# Antibody substitutions at a helical face of an Smr domain-containing protein

The binder covers a mostly helical surface on its target, an Smr domain-containing protein from unclassified Gammaproteobacteria. Two helical stretches and a short piece of loop form the site, which mixes acidic side chains with hydrophobic ones. The binder is an antibody Fv, made of the variable domains of a heavy chain (HC) and a light chain (LC). All structures and outcomes here are computed rather than measured, and real binding may differ.

Target sequence: MTNLKLDLHGFRHHEVPLKVENFLYLNQENMPILIICGNSQKMINIVKDVLEGIDCTFEIGSGINYGCIIVRKI

Starting design: VH: EVQLVQSGAEVKKPGESLKISCKGSGYTFTSYSIGWVRQMPGKGLEWMGIIIPYTSFTRYSPSFQGQVTISADKSISTAYLQWSSLKASDTAMYYCARAERRSLLGGRFEYWGQGTLVTVSS VL: QSVLTQPPSVSGAPGQRVTISCTGSSSNIGASNDVHWYQQLPGTAPKLLIYGNNKRPSGVPDRFSGSKSGTSASLAITGLQSEDEADYYCQSVDLSSFSNVFGGGTKLTVL

A model of the two together, with the target as the first chain:
């Protein structure tokens, strides 16, 4: 088992919902997954909305983990 | 009670445009995705694509990418399927269906519209 | 033709058991993707019959059951009744096309 990461740096916001969904389905047997949103609260909110829509189990990083989201289960 | 009510049957000629509708009621429209499904006469079901009405994000089947436009107007709880130039091969029944969640892939279609028959003949 | 392959038709007498197969691949059913089943009575819209491989929505009798193994799924109908005469479709996610896909459909005839 590995800690899989999806790094969203450099992606445009309109690309992100499809990228996140595709990555989750491709890797659903290898949870947990780390999504790296960077220092953008807008990116964090977009990813959060995608994960809520799928009804994933996930945790939003804070403090030193700001900009990261851990997806535990799809 | 959850309902999806589609616009009425259409008889069109090749080259004409068309926009058919699917109005949702009895639930929070923006909380669930709406998919579109084609059924050609005597044939099976084909998934065309899906929309999240809250954000207007869409996903299309590769077979339908660039062939139709899926859209929504959340202020009137309505999703749309649109052609800019109909072909005779577009003759089919078209269903809208509500997914059980707000996503662009996966999920099951729990509620279906009654269908809109589109006939395109020269 | 269809990514998910179903037999074109099956038949059975009242009271018998029938099964309808849905054969996929490692990119769909075999990728841990759930299978859903729909019933389409003549002249009507499809109706959700089985979801999440083996779960029944409220109102679907327990003589309908589903299962999934490897790259395939199966719908079983026991105690066959004349009102079960319909078309049946499986559905899953296909990761090679990132699409929801339906099987080609199976016409069930009650003899």
């Amino acid at each position: 088992m590995t800690n899989l990461k999806l790094d969203l740096h450099g992606f445009r916001h309109h690309e992100v919902p499809l990228k996140v969904e595709n990555f989750l389905y491709l890797n659903q047997e290898n949870m947990p997954i780390l999504i790296i949103c960077g220092n953008s609260q807008k990116m964090i909110n977009i990813v959060k909305d995608v994960l809520e829509g799928i009804d994933c189990t996930f945790e939003i990083g804070s403090g030193i983990n700001y900009g990261c989201i851990i997806v535990r289960k799809i | 009670e959850v309902q999806l009510v589609q616009s009425g049957a259409e008889v069109k000629k090749p080259g004409e445009s068309l926009k058919i509708s699917c109005k949702g009621s009895g639930y929070t429209f923006t909380s669930y995705s709406i998919g579109w499904v084609r059924q050609m006469p005597g044939k099976g079901l084909e998934w065309m694509g899906i929309i999240i009405p809250y954000t207007s994000f869409t996903r299309y089947s590769p077979s339908f990418q660039g062939q139709v436009t899926i859209s929504a107007d959340k202020s009137i709880s309505t999703a749309y399927l649109q052609w800019s130039s109909l072909k005779a091969s577009d003759t089919a029944m078209y269903y809208c269906a509500r997914a059980e969640r707000r996503s662009l892939l996966g999920g099951r279609f729990e509620y279906w519209g009654q269908g809109t028959l589109v006939t395109v003949s020269s | 033709q269809s990514v998910l392959t179903q037999p074109p038709s099956v038949s059975g007498a009242p009271g018998q058991r029938v099964t309808i197969s849905c054969t996929g691949s490692s990119s769909n059913i075999g990728a841990s993707n759930d299978v859903h089943w729909y019933q389409q009575l003549p002249g009507t819209a499809p109706k959700l019959l089985i979801y999440g491989n083996n779960k029944r929505p409220s109102g679907v009798p327990d003589r309908f059951s589903g299962s999934k193994s490897g790259t395939s799924a199966s719908l079983a109908i026991t105690g066959l009744q004349s009102e079960d005469e319909a078309d049946y479709y499986c559905q899953s996610v296909d990761l090679s096309s990132f699409s929801n896909v339906f099987g080609g459909g199976t016409k069930l005839t009650v003899l």

Residues are numbered sequentially along each chain, not by an antibody numbering scheme. Binder residues carry HC or LC, and those without a chain label belong to the target.

At the start, CDR-H2 lies against target H14, P17, L18, E21 and N22. CDR-H3 reaches from L18, E21 and Y25 across to D49, G53 and I54 on the other helical stretch. CDR-L3 covers N22, Y25 and L26, while CDR-L1 meets the loop at Q28 and E29. Each round alters the working design, meaning the best so far, and is judged against it.

1. Does LC A31G make this binder stickier to the target? Result: No, it is predicted to be about equally sticky. LC A31, in CDR-L1, hydrogen bonds to target Q28 through its backbone. Glycine gives up that bond and only grazes E29, while neighbouring LC S32 settles against Q28. The new contact may offset the lost one. The working design is unchanged.

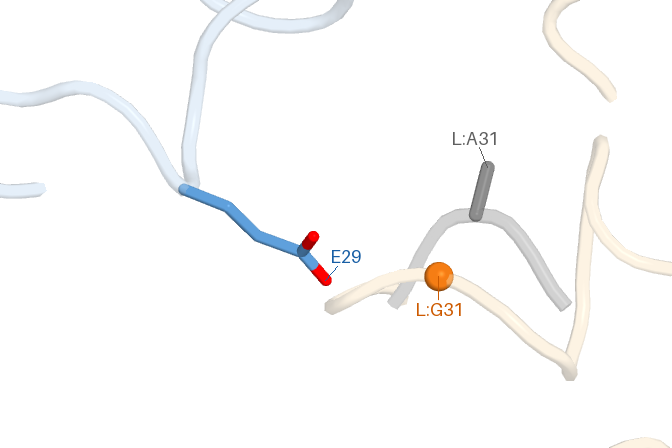
LC A31G beside target E29, with the old side chain in gray, the new one in orange and the target in blue. Here and below, any dashes link polar atoms that lie close in one sampled model; the description keeps to bonds found in a majority of the models.

2. Should HC L105S be considered a gain-of-binding variant? Result: No, it is expected to lose binding. HC L105, in CDR-H3, rests against target Y25, and its backbone hydrogen bonds to E21 and Y25. Serine still touches Y25 and adds a side-chain bond to E21, but the backbone bond to Y25 goes, as does the salt bridge from HC R59 to E21. A small hydroxyl group probably compensates poorly for that charge pair and for leucine's broader nonpolar surface. Leucine stays.

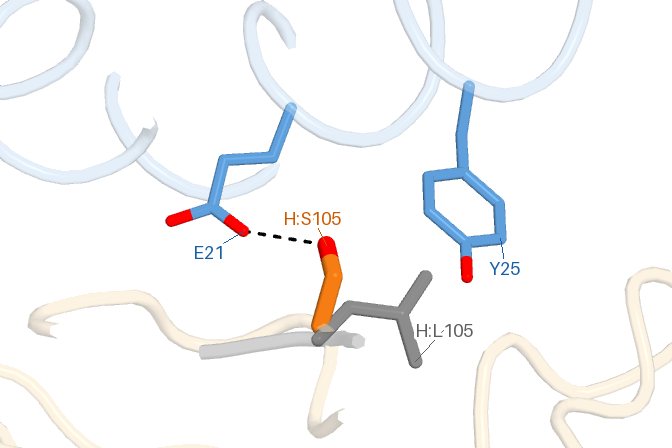
HC L105S with target E21 and Y25.

3. HC R59H: keep or toss, binding-wise? Result: Toss; predicted binding worsens. HC R59, in CDR-H2, lies along target L18, forms a salt bridge with E21 and hydrogen bonds to N22. Histidine retains only the L18 contact. Being shorter and mostly uncharged, it likely lacks both the reach and the charge that suit arginine to this spot. Arginine stays.

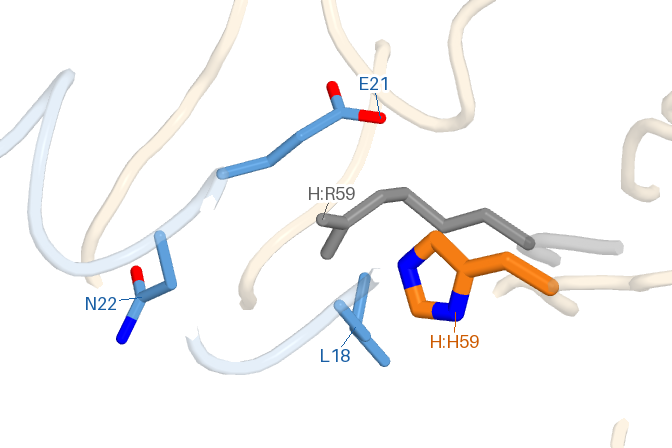
HC R59H with target L18, E21 and N22.

4. Is the HC E100N variant a stronger binder? Result: Yes, it is modelled as stronger. Neither glutamate nor asparagine at this CDR-H3 position makes a lasting contact with the target, so contacts do not explain the gain. One possibility is that removing a negative charge eases the approach to an acidic surface; another is a change in the loop's preferred shape. HC E100N enters the working design.

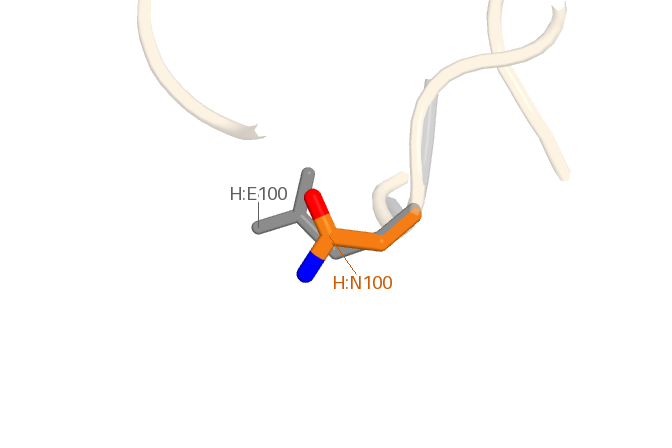
HC E100N, with no target residue near enough to draw.

5. Would LC A31G, now alongside HC E100N, hurt how this binder sticks to the target? Result: No, the prediction shows no real effect. Again the backbone bond to target Q28 gives way to a glancing touch on E29. This time LC V93 also loses a contact it has with Y25 in the working design. Neither interaction appears decisive, and the substitution is not carried forward.

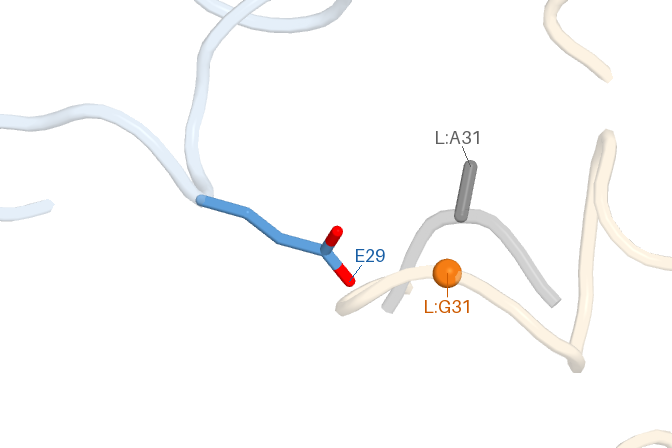
LC A31G near target E29.

6. Is HC R101K likely to strengthen binding? Result: No, it is predicted to be neutral. In the working design, HC R101 of CDR-H3 hydrogen bonds to target Y25 and leans on I54. Lysine instead bonds to the backbone of I54. Both side chains are long, positive hydrogen-bond donors, which may let one stand in for the other. Arginine remains.

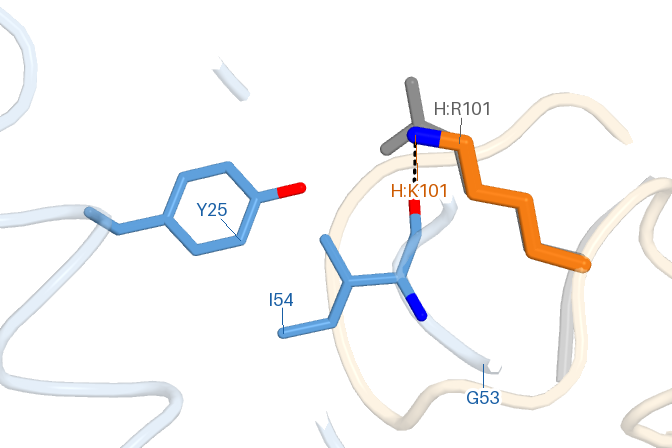
HC R101K with target Y25, G53 and I54.

7. Do HC Y54G and HC F57Y together make this binder stickier to the target? Result: Yes, it is predicted to be stickier. Both sit in CDR-H2. HC position 54 has no persistent target contact before or after, and HC Y57 lies against target H14 and P17 just as phenylalanine does. The contacts leave the gain unexplained. Glycine may let the loop adjust, or tyrosine's hydroxyl may suit the edge of the site, but neither substitution can be credited alone. Both join the working design.

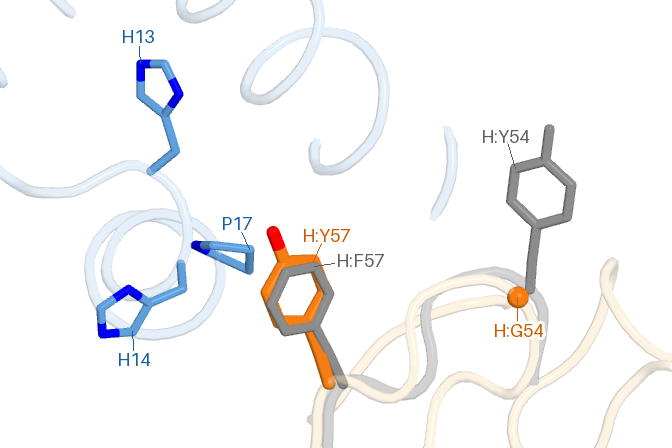
HC F57Y and HC Y54G with target H13, H14 and P17.

8. Should HC L105Y with LC A31G be considered a gain-of-binding variant? Result: No, it shows a large loss of predicted binding. HC Y105 still meets target Y25, but trades the backbone bond to E21 for a hydrogen bond to N22, and HC R59 loses its own bond to N22. LC G31 gives up the Q28 bond, LC S32 shifts its packing from E29 to Q28, and LC V93 leaves Y25. Since LC A31G alone is neutral in earlier designs, crowding by the larger tyrosine is the likelier cause, though a joint effect is possible. Neither is kept.

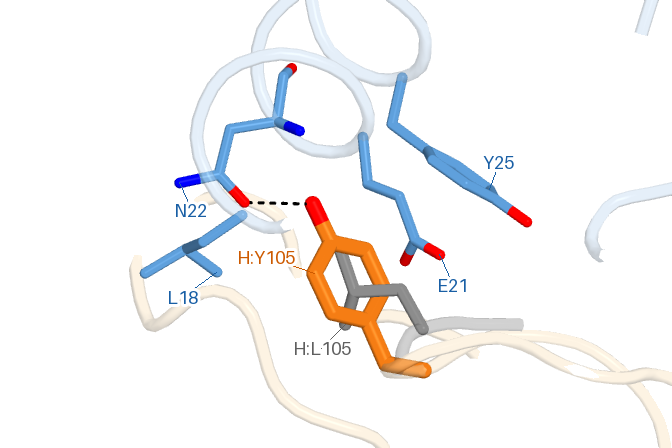
HC L105Y with target L18, E21, N22 and Y25.

9. HC L104I: keep or toss, binding-wise? Result: Toss; computed binding worsens. HC L104, in CDR-H3, nestles against target L18 while its backbone bonds to E21. Isoleucine preserves the bond but loses L18, which HC Y57 now touches. The two side chains are equal in size, but isoleucine branches closer to the backbone, so shape seems to matter here as well as hydrophobicity.

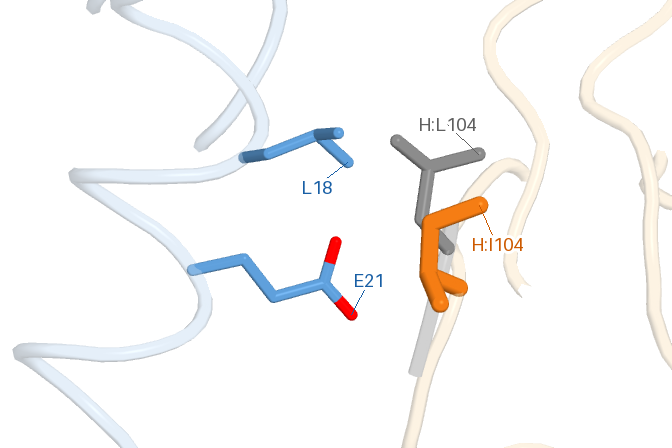
HC L104I with target L18 and E21.

10. Is the variant with HC T58R and LC L95F a stronger binder? Result: No, it is predicted to be far weaker. HC T58, in CDR-H2, only brushes target L18, and arginine finds no stable partner on the target. In CDR-L3, LC F95 covers Y25 and L26 as leucine does. Elsewhere, HC Y57 parts from H14 and LC V93 from Y25. These modest changes hardly explain so large a drop. Added bulk may disturb how the binder sits, but either substitution could be responsible. Both are discarded.

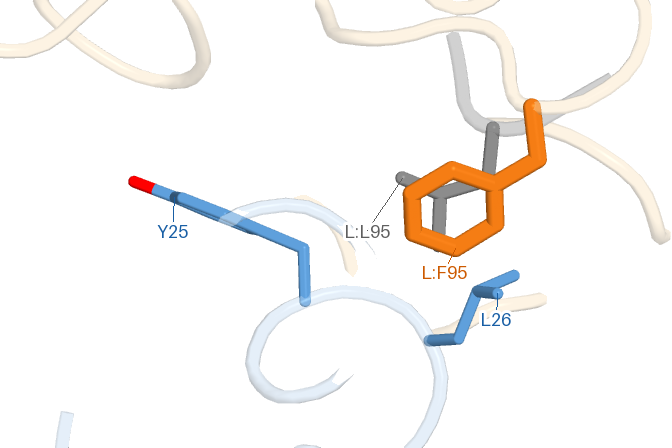
LC L95F with target Y25 and L26.

11. Would HC R101G with HC G106F hurt how this binder sticks to the target? Result: Yes, the pair is predicted to hurt a great deal. HC R101 here bonds to target Y25 and the I54 backbone, and also lies against I54. Glycine loses all of this and merely skims G53. HC F106 presses on Y25, which the original glycine scarcely reaches. Meanwhile HC S103 gains a bond to E21, and the HC L105 backbone loses its bond to that residue. CDR-H3 appears to rearrange, though the effects of the missing arginine and the added ring cannot be separated. The working design stands.

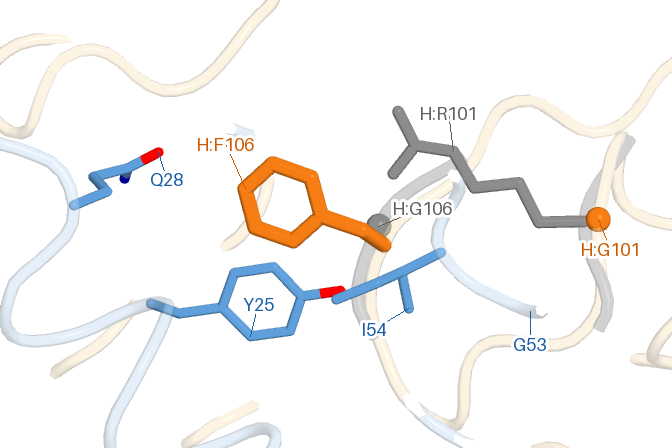
HC R101G and HC G106F with target Y25, Q28, G53 and I54.

12. Is HC R101K likely to strengthen binding now that CDR-H2 has changed? Result: No, the expected effect is neutral. Lysine keeps both the packing against target I54 and the bond to its backbone, losing only the bond to Y25. Together with round 6, this suggests that the Y25 bond is dispensable while a long, positive side chain still reaches I54. Arginine is retained.

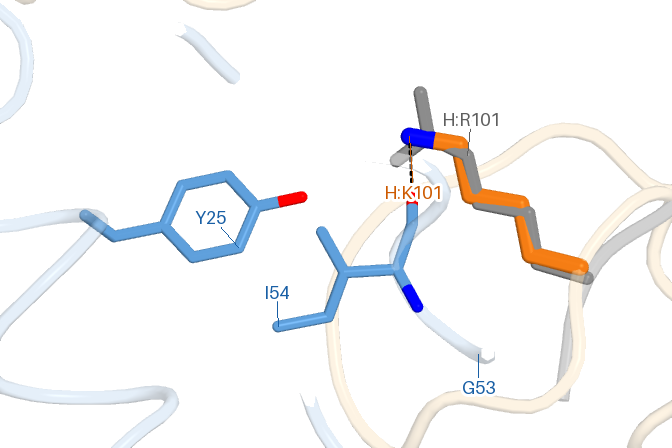
HC R101K beside target Y25, G53 and I54.

13. Does HC L104N make this binder stickier to the target? Result: No, it is modelled as less sticky. Asparagine keeps the backbone bond to target E21 but loses leucine's contact with L18. HC R59 also comes away from L18, and HC Y57 from H14, while HC L105 gains contact with E21. A polar amide is probably a poor partner for the nonpolar L18. As in round 9, preserving the backbone bond is not enough, and leucine stays.

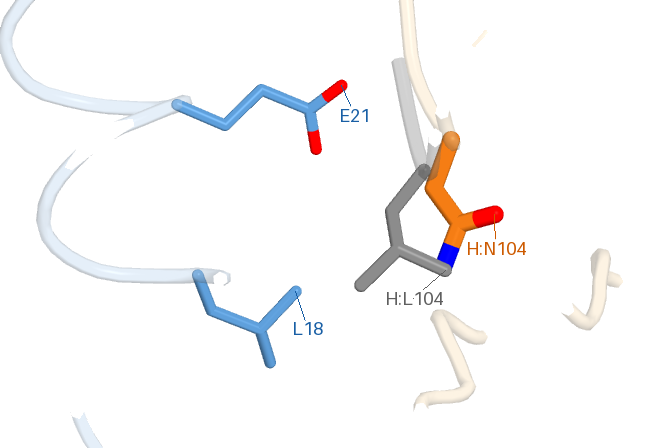
HC L104N with target L18 and E21.

14. Should LC A31N with LC N33I be considered a gain-of-binding variant? Result: No, it is predicted to lose binding. In CDR-L1, LC N31 keeps the backbone bond to target Q28 and adds contact with L26. LC I33 exchanges asparagine's bond to Q28 for packing against Y25. Heavy-chain contacts change too: HC R102 gains a salt bridge with E52, HC L104 reaches P17, and HC L105 moves its packing from Y25 to L18. HC R59 loses its N22 bond, and HC S103 leaves I54. The new contacts may come at the expense of better ones, although neither substitution is tested alone. Both are dropped.

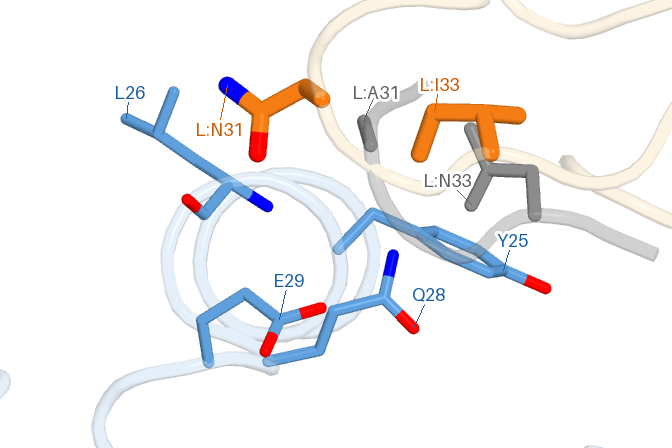
LC A31N and LC N33I with target Y25, L26, Q28 and E29.

15. HC G107V: keep or toss, binding-wise? Result: Keep; predicted binding improves. Neither residue at this CDR-H3 position holds a steady contact with the target. Nearby, HC R102 gains a salt bridge with target E52 and loses its backbone-to-backbone bond with G53, while LC V93 leaves Y25. Valine restricts the backbone more than glycine and may favor a useful loop shape. The E52 salt bridge could contribute, but it also appears in round 14, so it does not guarantee a gain. HC G107V joins the working design.

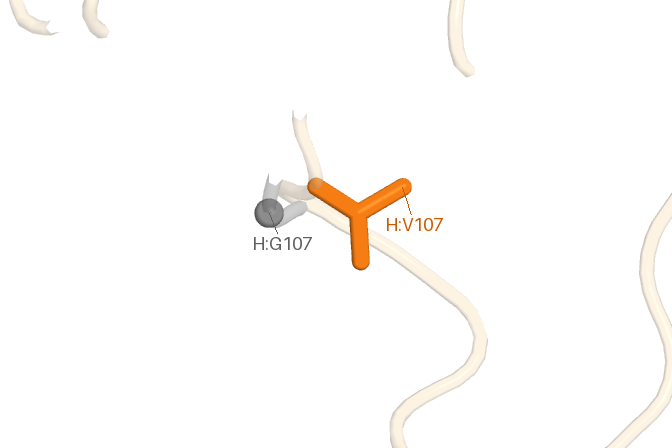
HC G107V, with no target residue close enough to show.

The best design overall carries HC Y54G, HC F57Y, HC E100N and HC G107V, with the light chain unchanged. It is predicted to bind far better than the starting design, and its interface is modelled with confidence.

Final design: VH: EVQLVQSGAEVKKPGESLKISCKGSGYTFTSYSIGWVRQMPGKGLEWMGIIIPGTSYTRYSPSFQGQVTISADKSISTAYLQWSSLKASDTAMYYCARANRRSLLGVRFEYWGQGTLVTVSS VL: QSVLTQPPSVSGAPGQRVTISCTGSSSNIGASNDVHWYQQLPGTAPKLLIYGNNKRPSGVPDRFSGSKSGTSASLAITGLQSEDEADYYCQSVDLSSFSNVFGGGTKLTVL

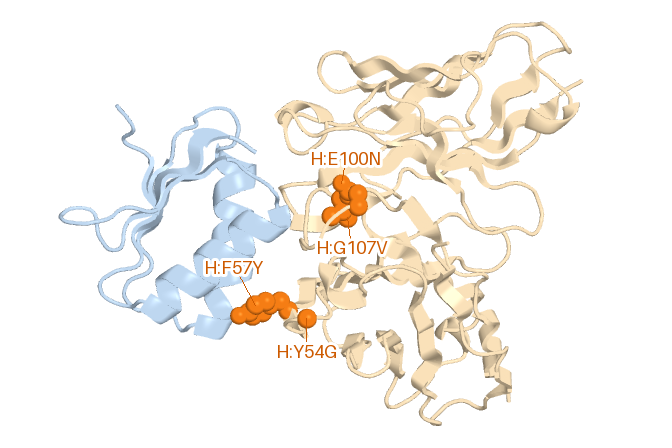
The final complex, with the target in pale blue, the binder in pale orange and the side chains that differ from the start as orange spheres.

For this target, the predictions favor long, positive side chains facing the acidic helices. Arginine suits HC 59, where it spans target L18, E21 and N22. HC R102 pairs with D49 and E52, though no round tests replacing it, and either arginine or lysine serves at HC 101 beside I54. Leucine is preferred at HC 104 and HC 105, whose backbones bond to E21 and whose side chains finish against E21 and Y25 respectively.

Around that core, the favored design has an aromatic ring at HC 57 over target P17, hydrophobic LC L95 and LC F98 around L26, and polar LC S32 and LC N33 at E29 and Q28. Positions with no direct contact also deserve attention: the predictions prefer asparagine to glutamate at HC 100 and valine to glycine at HC 107. They disfavor histidine at HC 59, isoleucine or asparagine at HC 104, and serine at HC 105. They also caution against bulkier or more hydrophobic groups crowding target Y25 from HC 105, HC 106, LC 33 or LC 95, although each of those is tried only alongside another substitution.